Side-chain substitutions in an antibody Fv designed against a HigA antitoxin

The site on this HigA family addiction module antitoxin posed a problem of mixed chemistry. Its helices and loops placed glutamates, arginines and a lysine beside exposed valine, proline and tyrosine, so a binder had to cover nonpolar surface without stranding the neighboring charges away from water. All structures were modeled, and each effect on binding was a computed estimate that had not been checked by experiment.

Target sequence: MTTTGAEGLGGMRVPKDREPTHPGEMLKEEFLVPLGITQREFAERIGVSYVRLNELVNGRRGVTPSTALRLARALGTSSEFWLRGQMVWDLYRALHDEREARALERIRPIAG

Starting Fv: VH: QITLKESGPTLVKPTQTLTLTCTVSGFSLSHSSVHWIRQPPGKALEWLGVIFRLGKKVYNAAFMSRLTITKDNSKNQVVLTMNNMDPVDTATYYCARSKFGVNGLDYWGQGTLVTVSS VL: DIQMTQSPSSLSASVGDRVTITCKASQDIINQLAWYQQKPGKAPKLLIYDATTRHTGVPDRFSGSGYGTDFTFTISSLQPEDIATYFCQQLNIPPFTFGQGTKLEIK

This is the structural model for those sequences.
């Protein structure tokens, strides 16, 4: 499973050797900080608890479909932007988990 | 091991433009953000700005009209440019790293003293 | 801009003493506060981030507490090598301002 760039694991383009940006990092550094919006103010605007937003922007929580829709509405992005970011992050993490890697090696393709 | 090192002129005349280069090692600029901070002799630290891993820049409004931060990920360099220097800008200038998940500047360069005088 | 006010501005204590430094933000910064140690002629060193979390390799005697606007940094048993100036910094909203510093000396 070697590649020279993005890996198509399950049809998604996942960078194999470069850690992707967590959607919470994207939210904080590309939107909230440059706009001068506090996490507490933004949580109120999108109708989520401060704790939930803080966990997202610090990488302890992922983006759910509900959160993606709220982010898209507030920030003028697509909801797919956030969900794709989360999916790429999750697949990258799984690809680099030794236990998961060993488990995947045991799976035999059915078509063959 | 993670290092940052500031380099550039140590003496600048009033009205001239200061250019400082922060050279990093042990981490990638595509995975971390770099801040610039200065400290006038005997005074508090002043935050100047940040360039995030994806290139977004945020500046302290007090310096925004004359401050530019750029980077080149392939050269491991972050560059501070400050126009129209004045004697009050005499300070030690630092670059420092921040990383996702750590809300603090976890590694600093040793700093470089820049003196602005005629 | 968020102003960060440290108290006291200077402090003398004996080896073994408990040292407490406070930092007050002019508005709510939740837990977005870091503490730094700066020895003479050296760059600051991160001790505490997110108000309470010790950075890797920082001795147990250093701790932080607080939330919102009022924050406390504590050295539980002062050591000779702890002579330094200590700074807080808020990282909630730009500019990411620093406190004025507290100069700590050993009696």
């Amino acid at each position: 499973m070697t590649t020279t760039g993005a890996e198509g694991l399950g049809g998604m383009r996942v960078p194999k050797d470069r850690e992707p940006t967590h959607p919470g990092e994207m939210l904080k550094e590309e939107f909230l900080v440059p706009l001068g919006i506090t996490q507490r103010e933004f949580a109120e605007r999108i109708g989520v608890s401060y704790v939930r937003l803080n966990e997202l922007v610090n990488g302890r929580r992922g983006v759910t479909p509900s959160t993606a829709l709220r982010l898209a509405r507030a920030l003028g992005t697509s909801s797919e932007f956030w969900l794709r970011g989360q999916m790429v992050w999750d697949l990258y993490r799984a690809l680099h988990d030794e236990r998961e890697a060993r488990a995947l090696e045991r799976i035999r393709p059915i078509a063959g | 091991q993670i290092t940052l090192k500031e380099s550039g002129p140590t003496l600048v005349k009033p009205t001239q433009t200061l250019t400082l280069t922060c050279t990093v090692s042990g981490f990638s600029l595509s995975h971390s953000s770099v801040h610039w901070i200065r400290q006038p002799p005997g005074k508090a630290l002043e935050w100047l700005g940040v360039i995030f891993r994806l290139g977004k820049k945020v500046y302290n409004a007090a310096f925004m009209s004359r401050l530019t931060i750029t980077k080149d990920n392939s050269k491991n360099q972050v560059v501070l440019t400050m126009n129209n220097m004045d004697p009050v800008d005499t300070a030690t200038y630092y670059c420092a790293r921040s990383k996702f998940g750590v809300n603090g500047l976890d590694y600093w360069g040793q700093g470089t003293l820049v003196t602005v005088s005629s | 801009d968020i102003q960060m006010t440290q108290s006291p501005s200077s402090l003398s204590a004996s080896v073994g003493d408990r040292v407490t430094i406070t930092c007050k933000a002019s508005q709510d910064i939740i837990n977005q506060l870091a503490w730094y140690q700066q020895k003479p002629g050296k760059a600051p060193k991160l001790l505490i981030y997110d108000a309470t979390t010790r950075h890797t390799g920082v001795p147990d005697r250093f701790s932080g507490s607080g939330y919102g606007t009022d924050f406390t940094f504590t050295i539980s048993s002062l050591q000779p090598e702890d002579i330094a100036t200590y700074f807080c910094q808020q990282l909630n909203i730009p500019p990411f301002t620093f406190g004025q510093g507290t100069k700590l000396e050993i009696k």

Binder residues are labeled HC (heavy chain) or LC (light chain), and numbered residues without a label belong to the target. Numbering runs sequentially along each chain. Each mutant was made from and compared with the incumbent, the best design up to that point.

The first mutant had glutamate in place of both HC Phe52, which lay against target Glu29 and Val33, and LC Ile30, which touched Tyr50. It was strongly disfavored by the calculation, and no reliable complex was obtained. Lost nonpolar contact and repulsion from Glu29 were plausible causes, but the two substitutions could not be separated.

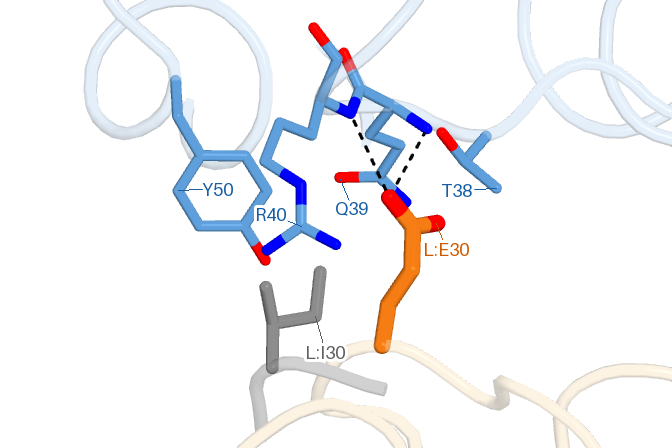
Glutamate (orange) in place of LC Ile30 (gray), with target Thr38, Gln39, Arg40 and Tyr50 in blue. Dashes in these pictures mark polar contacts in a single prediction; the text goes by what most predictions agree on, which may be fewer bonds.

Tryptophan in place of HC Phe52 enlarged the ring that met target Glu29 and Val33. The calculation disfavored it, and the binding geometry became uncertain. The larger indole may have fitted poorly against this helix.

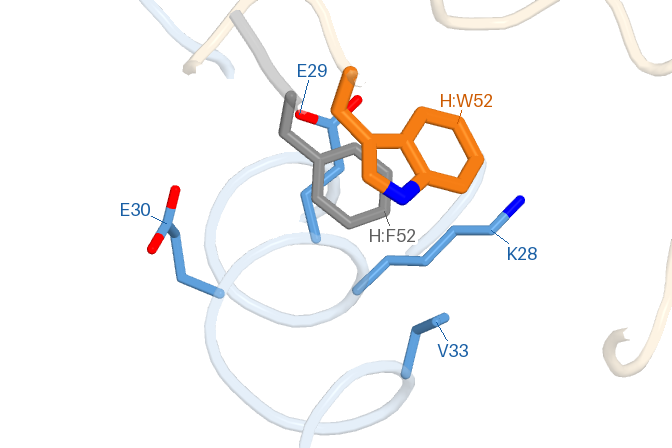
Tryptophan in place of HC Phe52, beside target Lys28, Glu29, Glu30 and Val33.

Lysine was next put in place of HC Leu54, which rested on target Met26 and Glu30. This mutant was favored and became the incumbent. The lysine lay against Thr21 and Met26 and formed no salt bridge, so the benefit may have come from removing a branched hydrophobic group from an acidic neighborhood.

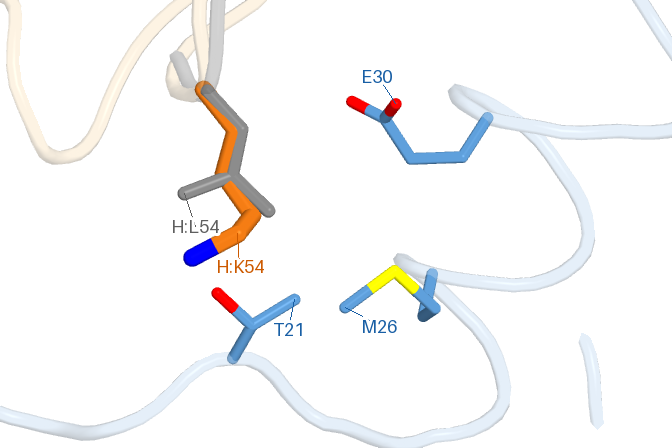
Lysine in place of HC Leu54, with target Thr21, Met26 and Glu30.

Leucine in place of HC Val58, which in the incumbent touched target Val33 and Pro34, was combined with glutamate in place of LC Asn92, which touched Thr38. The pair was heavily disfavored. The leucine only grazed Val33, while the glutamate kept Thr38 and hydrogen-bonded to the Gln39 backbone. Salt bridges appeared from HC Lys56 to Glu30 and from LC Asp50 to Arg60, but HC Phe52 lost Val33, HC Arg53 its packing against Thr21, and HC Lys54 its hold on Met26. The new polar contacts apparently did not offset the loosened heavy chain.

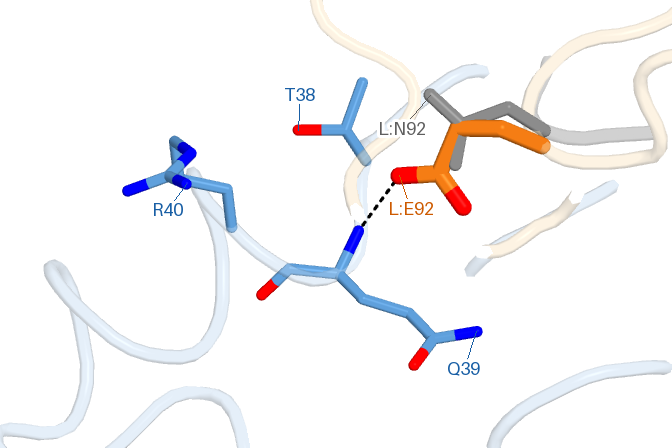
Glutamate in place of LC Asn92, near target Thr38, Gln39 and Arg40.

Another mutant carried tyrosine in place of HC Ser33, which had marginal contact with target Glu29, and threonine in place of LC Asn92, which met Thr38. The calculation disfavored it by a wide margin and gave no dependable arrangement of the partners. Tyrosine may have crowded a space suited to serine, although this was not tested alone.

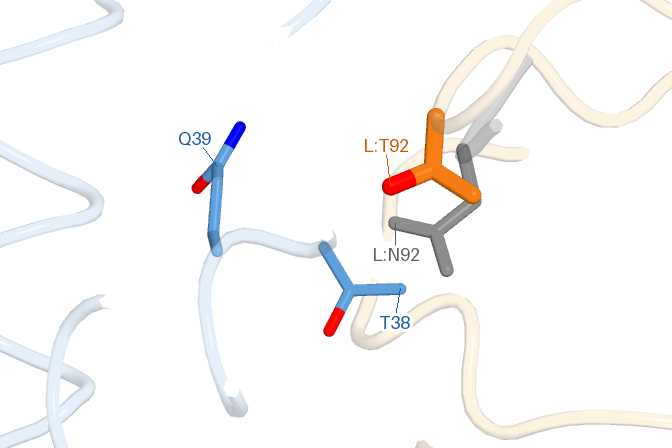
Threonine in place of LC Asn92, with target Thr38 and Gln39.

Lysine in place of HC Phe52 and phenylalanine in place of HC Lys54 swapped the ring on target Glu29 and Val33 with the lysine on Thr21 and Met26. The exchange was strongly disfavored, and the Fv could not be placed with confidence. A nearby ring seemed unable to stand in for the one over Val33, though either substitution could have contributed.

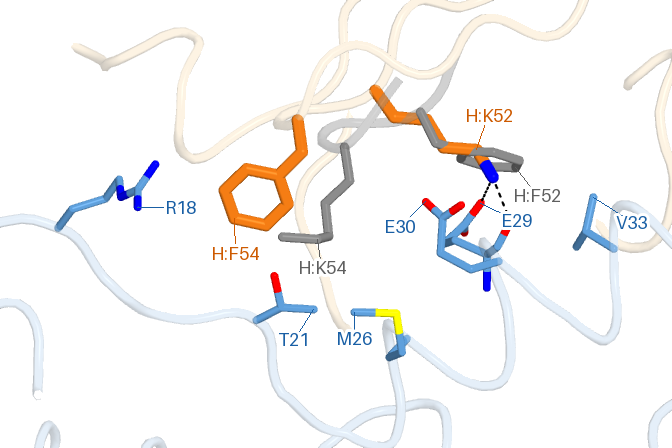
Phenylalanine in place of HC Lys54 and lysine in place of HC Phe52, with target Arg18, Thr21, Met26, Glu29, Glu30 and Val33.

Lysine in place of LC Ile93 changed the residue covering target Gly36 and Thr38. This mutant fell far below the incumbent in the calculation and yielded no trustworthy contacts. A long, charged side chain was probably ill suited to lying closely against that uncharged stretch of loop.

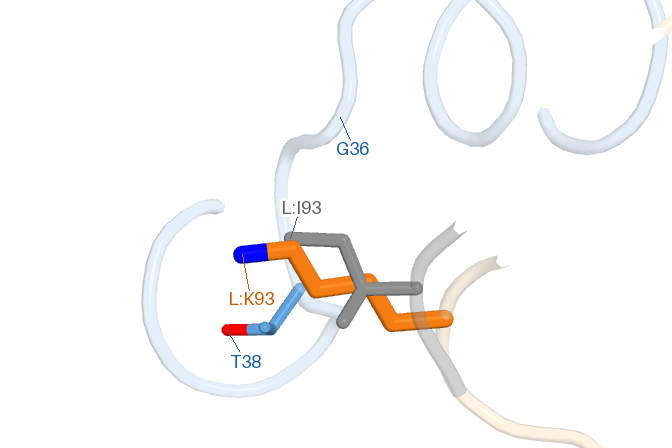
Lysine in place of LC Ile93, beside target Gly36 and Thr38.

Alanine in place of HC Phe100 was paired with serine in place of LC Asn92. The phenylalanine had nestled among target His22, Gly24, Glu25, Val57, Asn58 and Gly59, and the asparagine had touched Thr38. The calculation strongly disfavored the pair, leaving the complex ill defined. Removal of so well enclosed a ring was the likelier cause, but the serine's share was unknown.

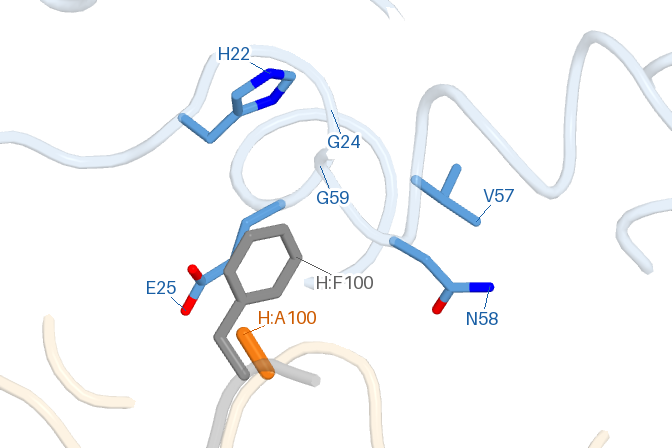
Alanine in place of HC Phe100, among target His22, Gly24, Glu25, Val57, Asn58 and Gly59.

Tyrosine in place of HC Ser33, at the fringe of target Glu29, recurred alongside threonine in place of LC Ile30, which lay against Arg40 and Tyr50. This combination was greatly disfavored, with no credible binding mode. Both mutants bearing the tyrosine thus fared alike, which suggested crowding without proving it.

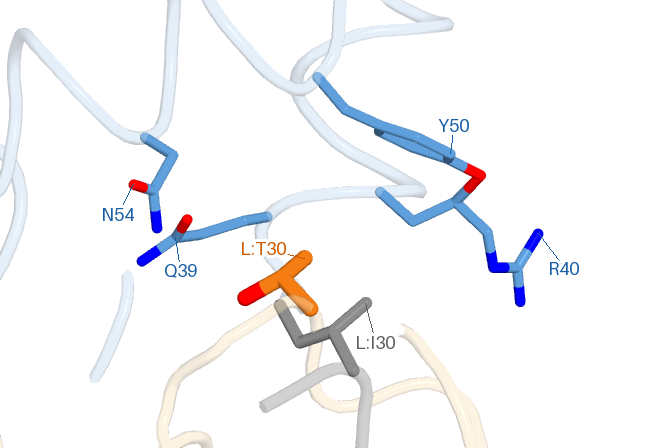
Threonine in place of LC Ile30, with target Gln39, Arg40, Tyr50 and Asn54.

Arginine in place of HC Lys99 preserved the charge at a position with no lasting target contact. It was strongly disfavored by the calculation. The arginine likewise made no steady contact, and HC Arg53 lost its packing against Thr21. The contacts did not explain a penalty so large.

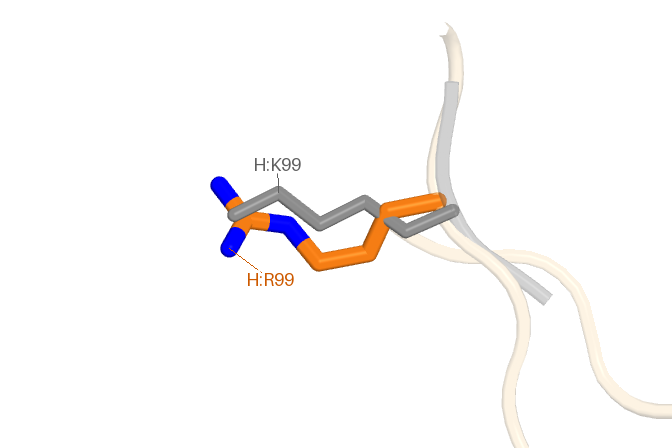
Arginine in place of HC Lys99, with no target residue near enough to draw.

Methionine in place of HC Val58 lengthened the side chain facing target Val33 and Pro34. The calculation weighed heavily against it, and no secure geometry emerged. Together with the earlier leucine-containing mutant, this suggested that the position had room only for a compact residue.

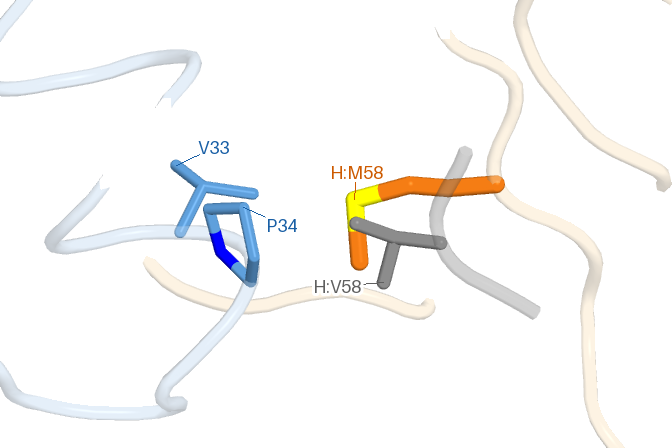
Methionine in place of HC Val58, facing target Val33 and Pro34.

Leucine in place of HC Phe52 exchanged the ring on target Glu29 and Val33 for an aliphatic group. It was strongly disfavored, and its contacts could not be reliably assigned. Since tryptophan had also been disfavored, the position appeared to need the size and flat shape of a phenyl ring as well as hydrophobicity.

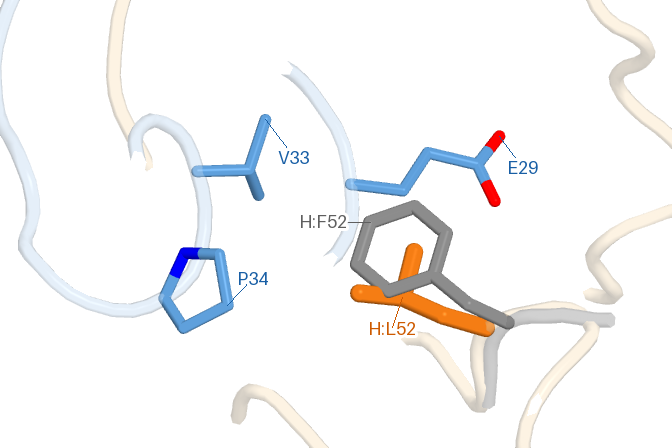
Leucine in place of HC Phe52, with target Glu29, Val33 and Pro34.

Alanine in place of HC Lys54 shortened the side chain lying along target Thr21 and Met26. The calculation was essentially indifferent, and lysine was retained. Alanine only brushed Glu30, and HC Phe100 lost contact with Gly24. Neither the charge nor the reach of lysine therefore seemed essential, consistent with its earlier advantage having come from the removal of leucine.

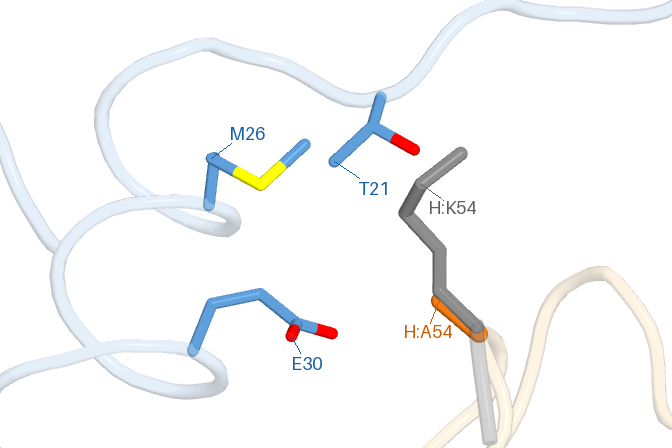
Alanine in place of HC Lys54, near target Thr21, Met26 and Glu30.

Phenylalanine was then put in place of LC His55, which had no persistent contact with the target. The substitution was neither favored nor disfavored, and the incumbent stood. The new ring also stayed clear of the target, which probably accounted for the neutral result.

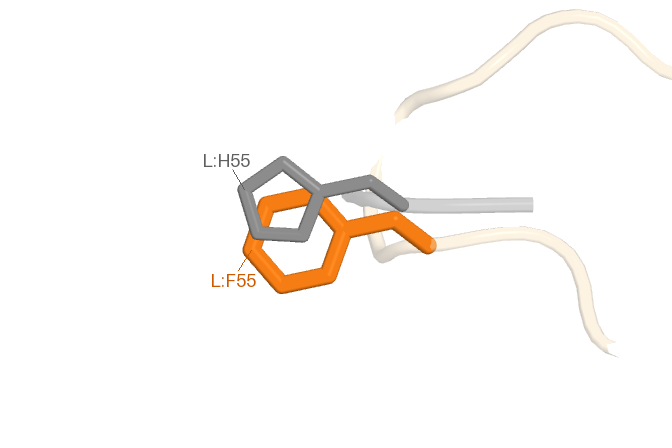
Phenylalanine in place of LC His55, with no target residue within drawing range.

Threonine in place of LC Asn92 and valine in place of LC Ile93 altered adjacent residues, the first touching target Thr38 and the second Gly36 and Thr38. The calculation favored this mutant, and both substitutions were carried forward. Valine stayed against Thr38, which threonine only skimmed. LC Gln32 gained a hydrogen bond to Gln39, while packing was lost between HC Arg53 and Glu25 and between HC Phe100 and Gly24. The compact, beta-branched pair may have seated the light chain better, but this mutant could not apportion the credit.

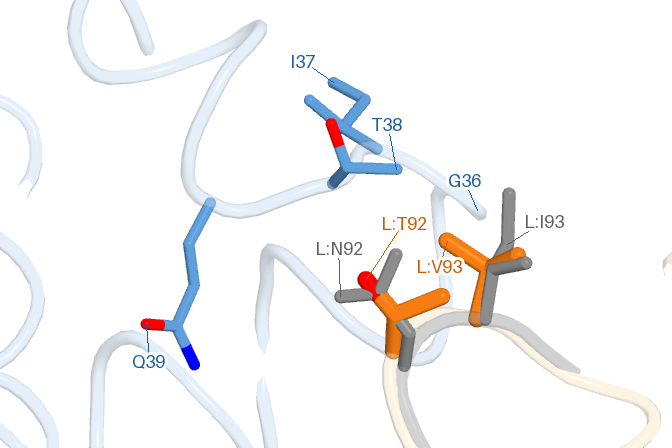
Valine in place of LC Ile93 and threonine in place of LC Asn92, along target Gly36, Ile37, Thr38 and Gln39.

Serine was introduced in place of LC Ile30, which leaned on target Arg40 and Tyr50. Favored by the calculation, this mutant became the incumbent. Serine kept the contact with Tyr50 and hydrogen-bonded to Arg40. LC Val93 now reached Ile37, although HC Lys54 left Thr21 and LC Gln32 lost hydrogen bonds to Gln39 and Tyr50. A small hydroxyl group plausibly suited the arginine better than a hydrocarbon did. Threonine and glutamate had been tried here only alongside heavy-chain substitutions, so their own effects remained unknown.

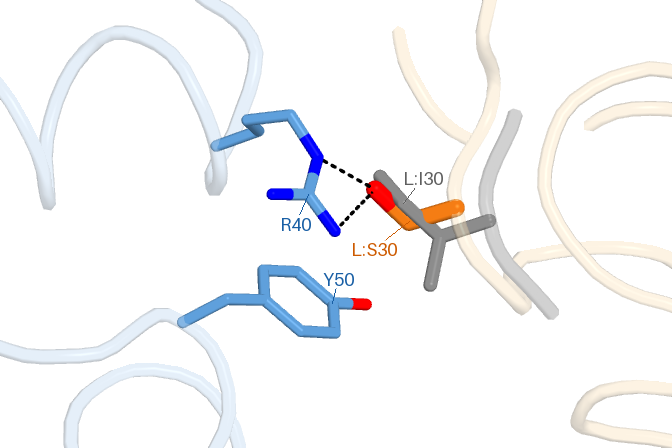
Serine in place of LC Ile30, beside target Arg40 and Tyr50.

Asparagine in place of LC Thr92 restored the starting residue where threonine made only glancing contact with target Ile37, Thr38 and Gln39. The reversion was strongly disfavored. Asparagine lightly touched Thr38, Gln39 and Tyr50. HC Phe100 gained contact with Val57, but LC Val93 lost Ile37 and HC Arg53 its packing against Thr21. Threonine therefore mattered in this background, perhaps by shaping its own loop and positioning the adjacent valine.

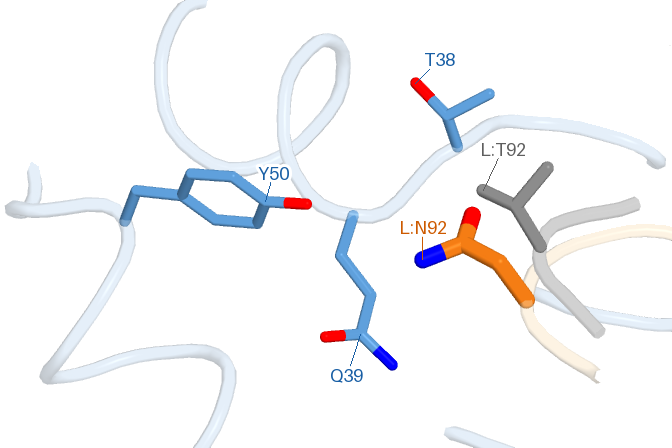
Asparagine in place of LC Thr92, with target Thr38, Gln39 and Tyr50.

The best design overall had lysine in place of HC Leu54, serine in place of LC Ile30, threonine in place of LC Asn92 and valine in place of LC Ile93. It was strongly favored by the calculation over the starting Fv, and its interface was predicted with confidence.

Final Fv: VH: QITLKESGPTLVKPTQTLTLTCTVSGFSLSHSSVHWIRQPPGKALEWLGVIFRKGKKVYNAAFMSRLTITKDNSKNQVVLTMNNMDPVDTATYYCARSKFGVNGLDYWGQGTLVTVSS VL: DIQMTQSPSSLSASVGDRVTITCKASQDISNQLAWYQQKPGKAPKLLIYDATTRHTGVPDRFSGSGYGTDFTFTISSLQPEDIATYFCQQLTVPPFTFGQGTKLEIK

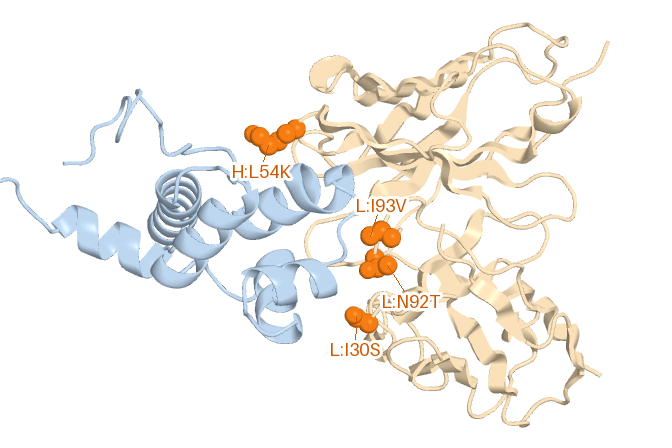
The final complex, with the target in pale blue, the binder in pale orange and side chains differing from the start as orange spheres.

Taken together, the predictions favored a closely fitted nonpolar center. HC Phe52, HC Val58, LC Pro94 and LC Phe96 gathered around target Val33, and HC Phe100 sat among His22, Glu25, Asn58 and Gly59. Polar contacts surrounded this center, including HC Arg53 with Glu25, HC Asn103 with Lys28 and Asn58, and LC Asp28 and LC Tyr67 with Arg40, although these polar binder residues were never varied.

For predicted binding, the preferred choices were phenylalanine at HC 52 and probably HC 100, compact valine at HC 58, and threonine at LC 92 beside a small nonpolar residue at LC 93. Serine suited LC 30, where it could hydrogen-bond to Arg40, and probably HC 33, where it did the same with Glu29. HC 54 accepted lysine or alanine about equally. The predictions argued against leucine at HC 54, resizing the ring at HC 52, adding bulk at HC 58 or probably HC 33, and placing lysine at LC 93. They also favored keeping HC Lys99, which, like LC Thr92, proved sensitive to substitution despite having little contact with the target.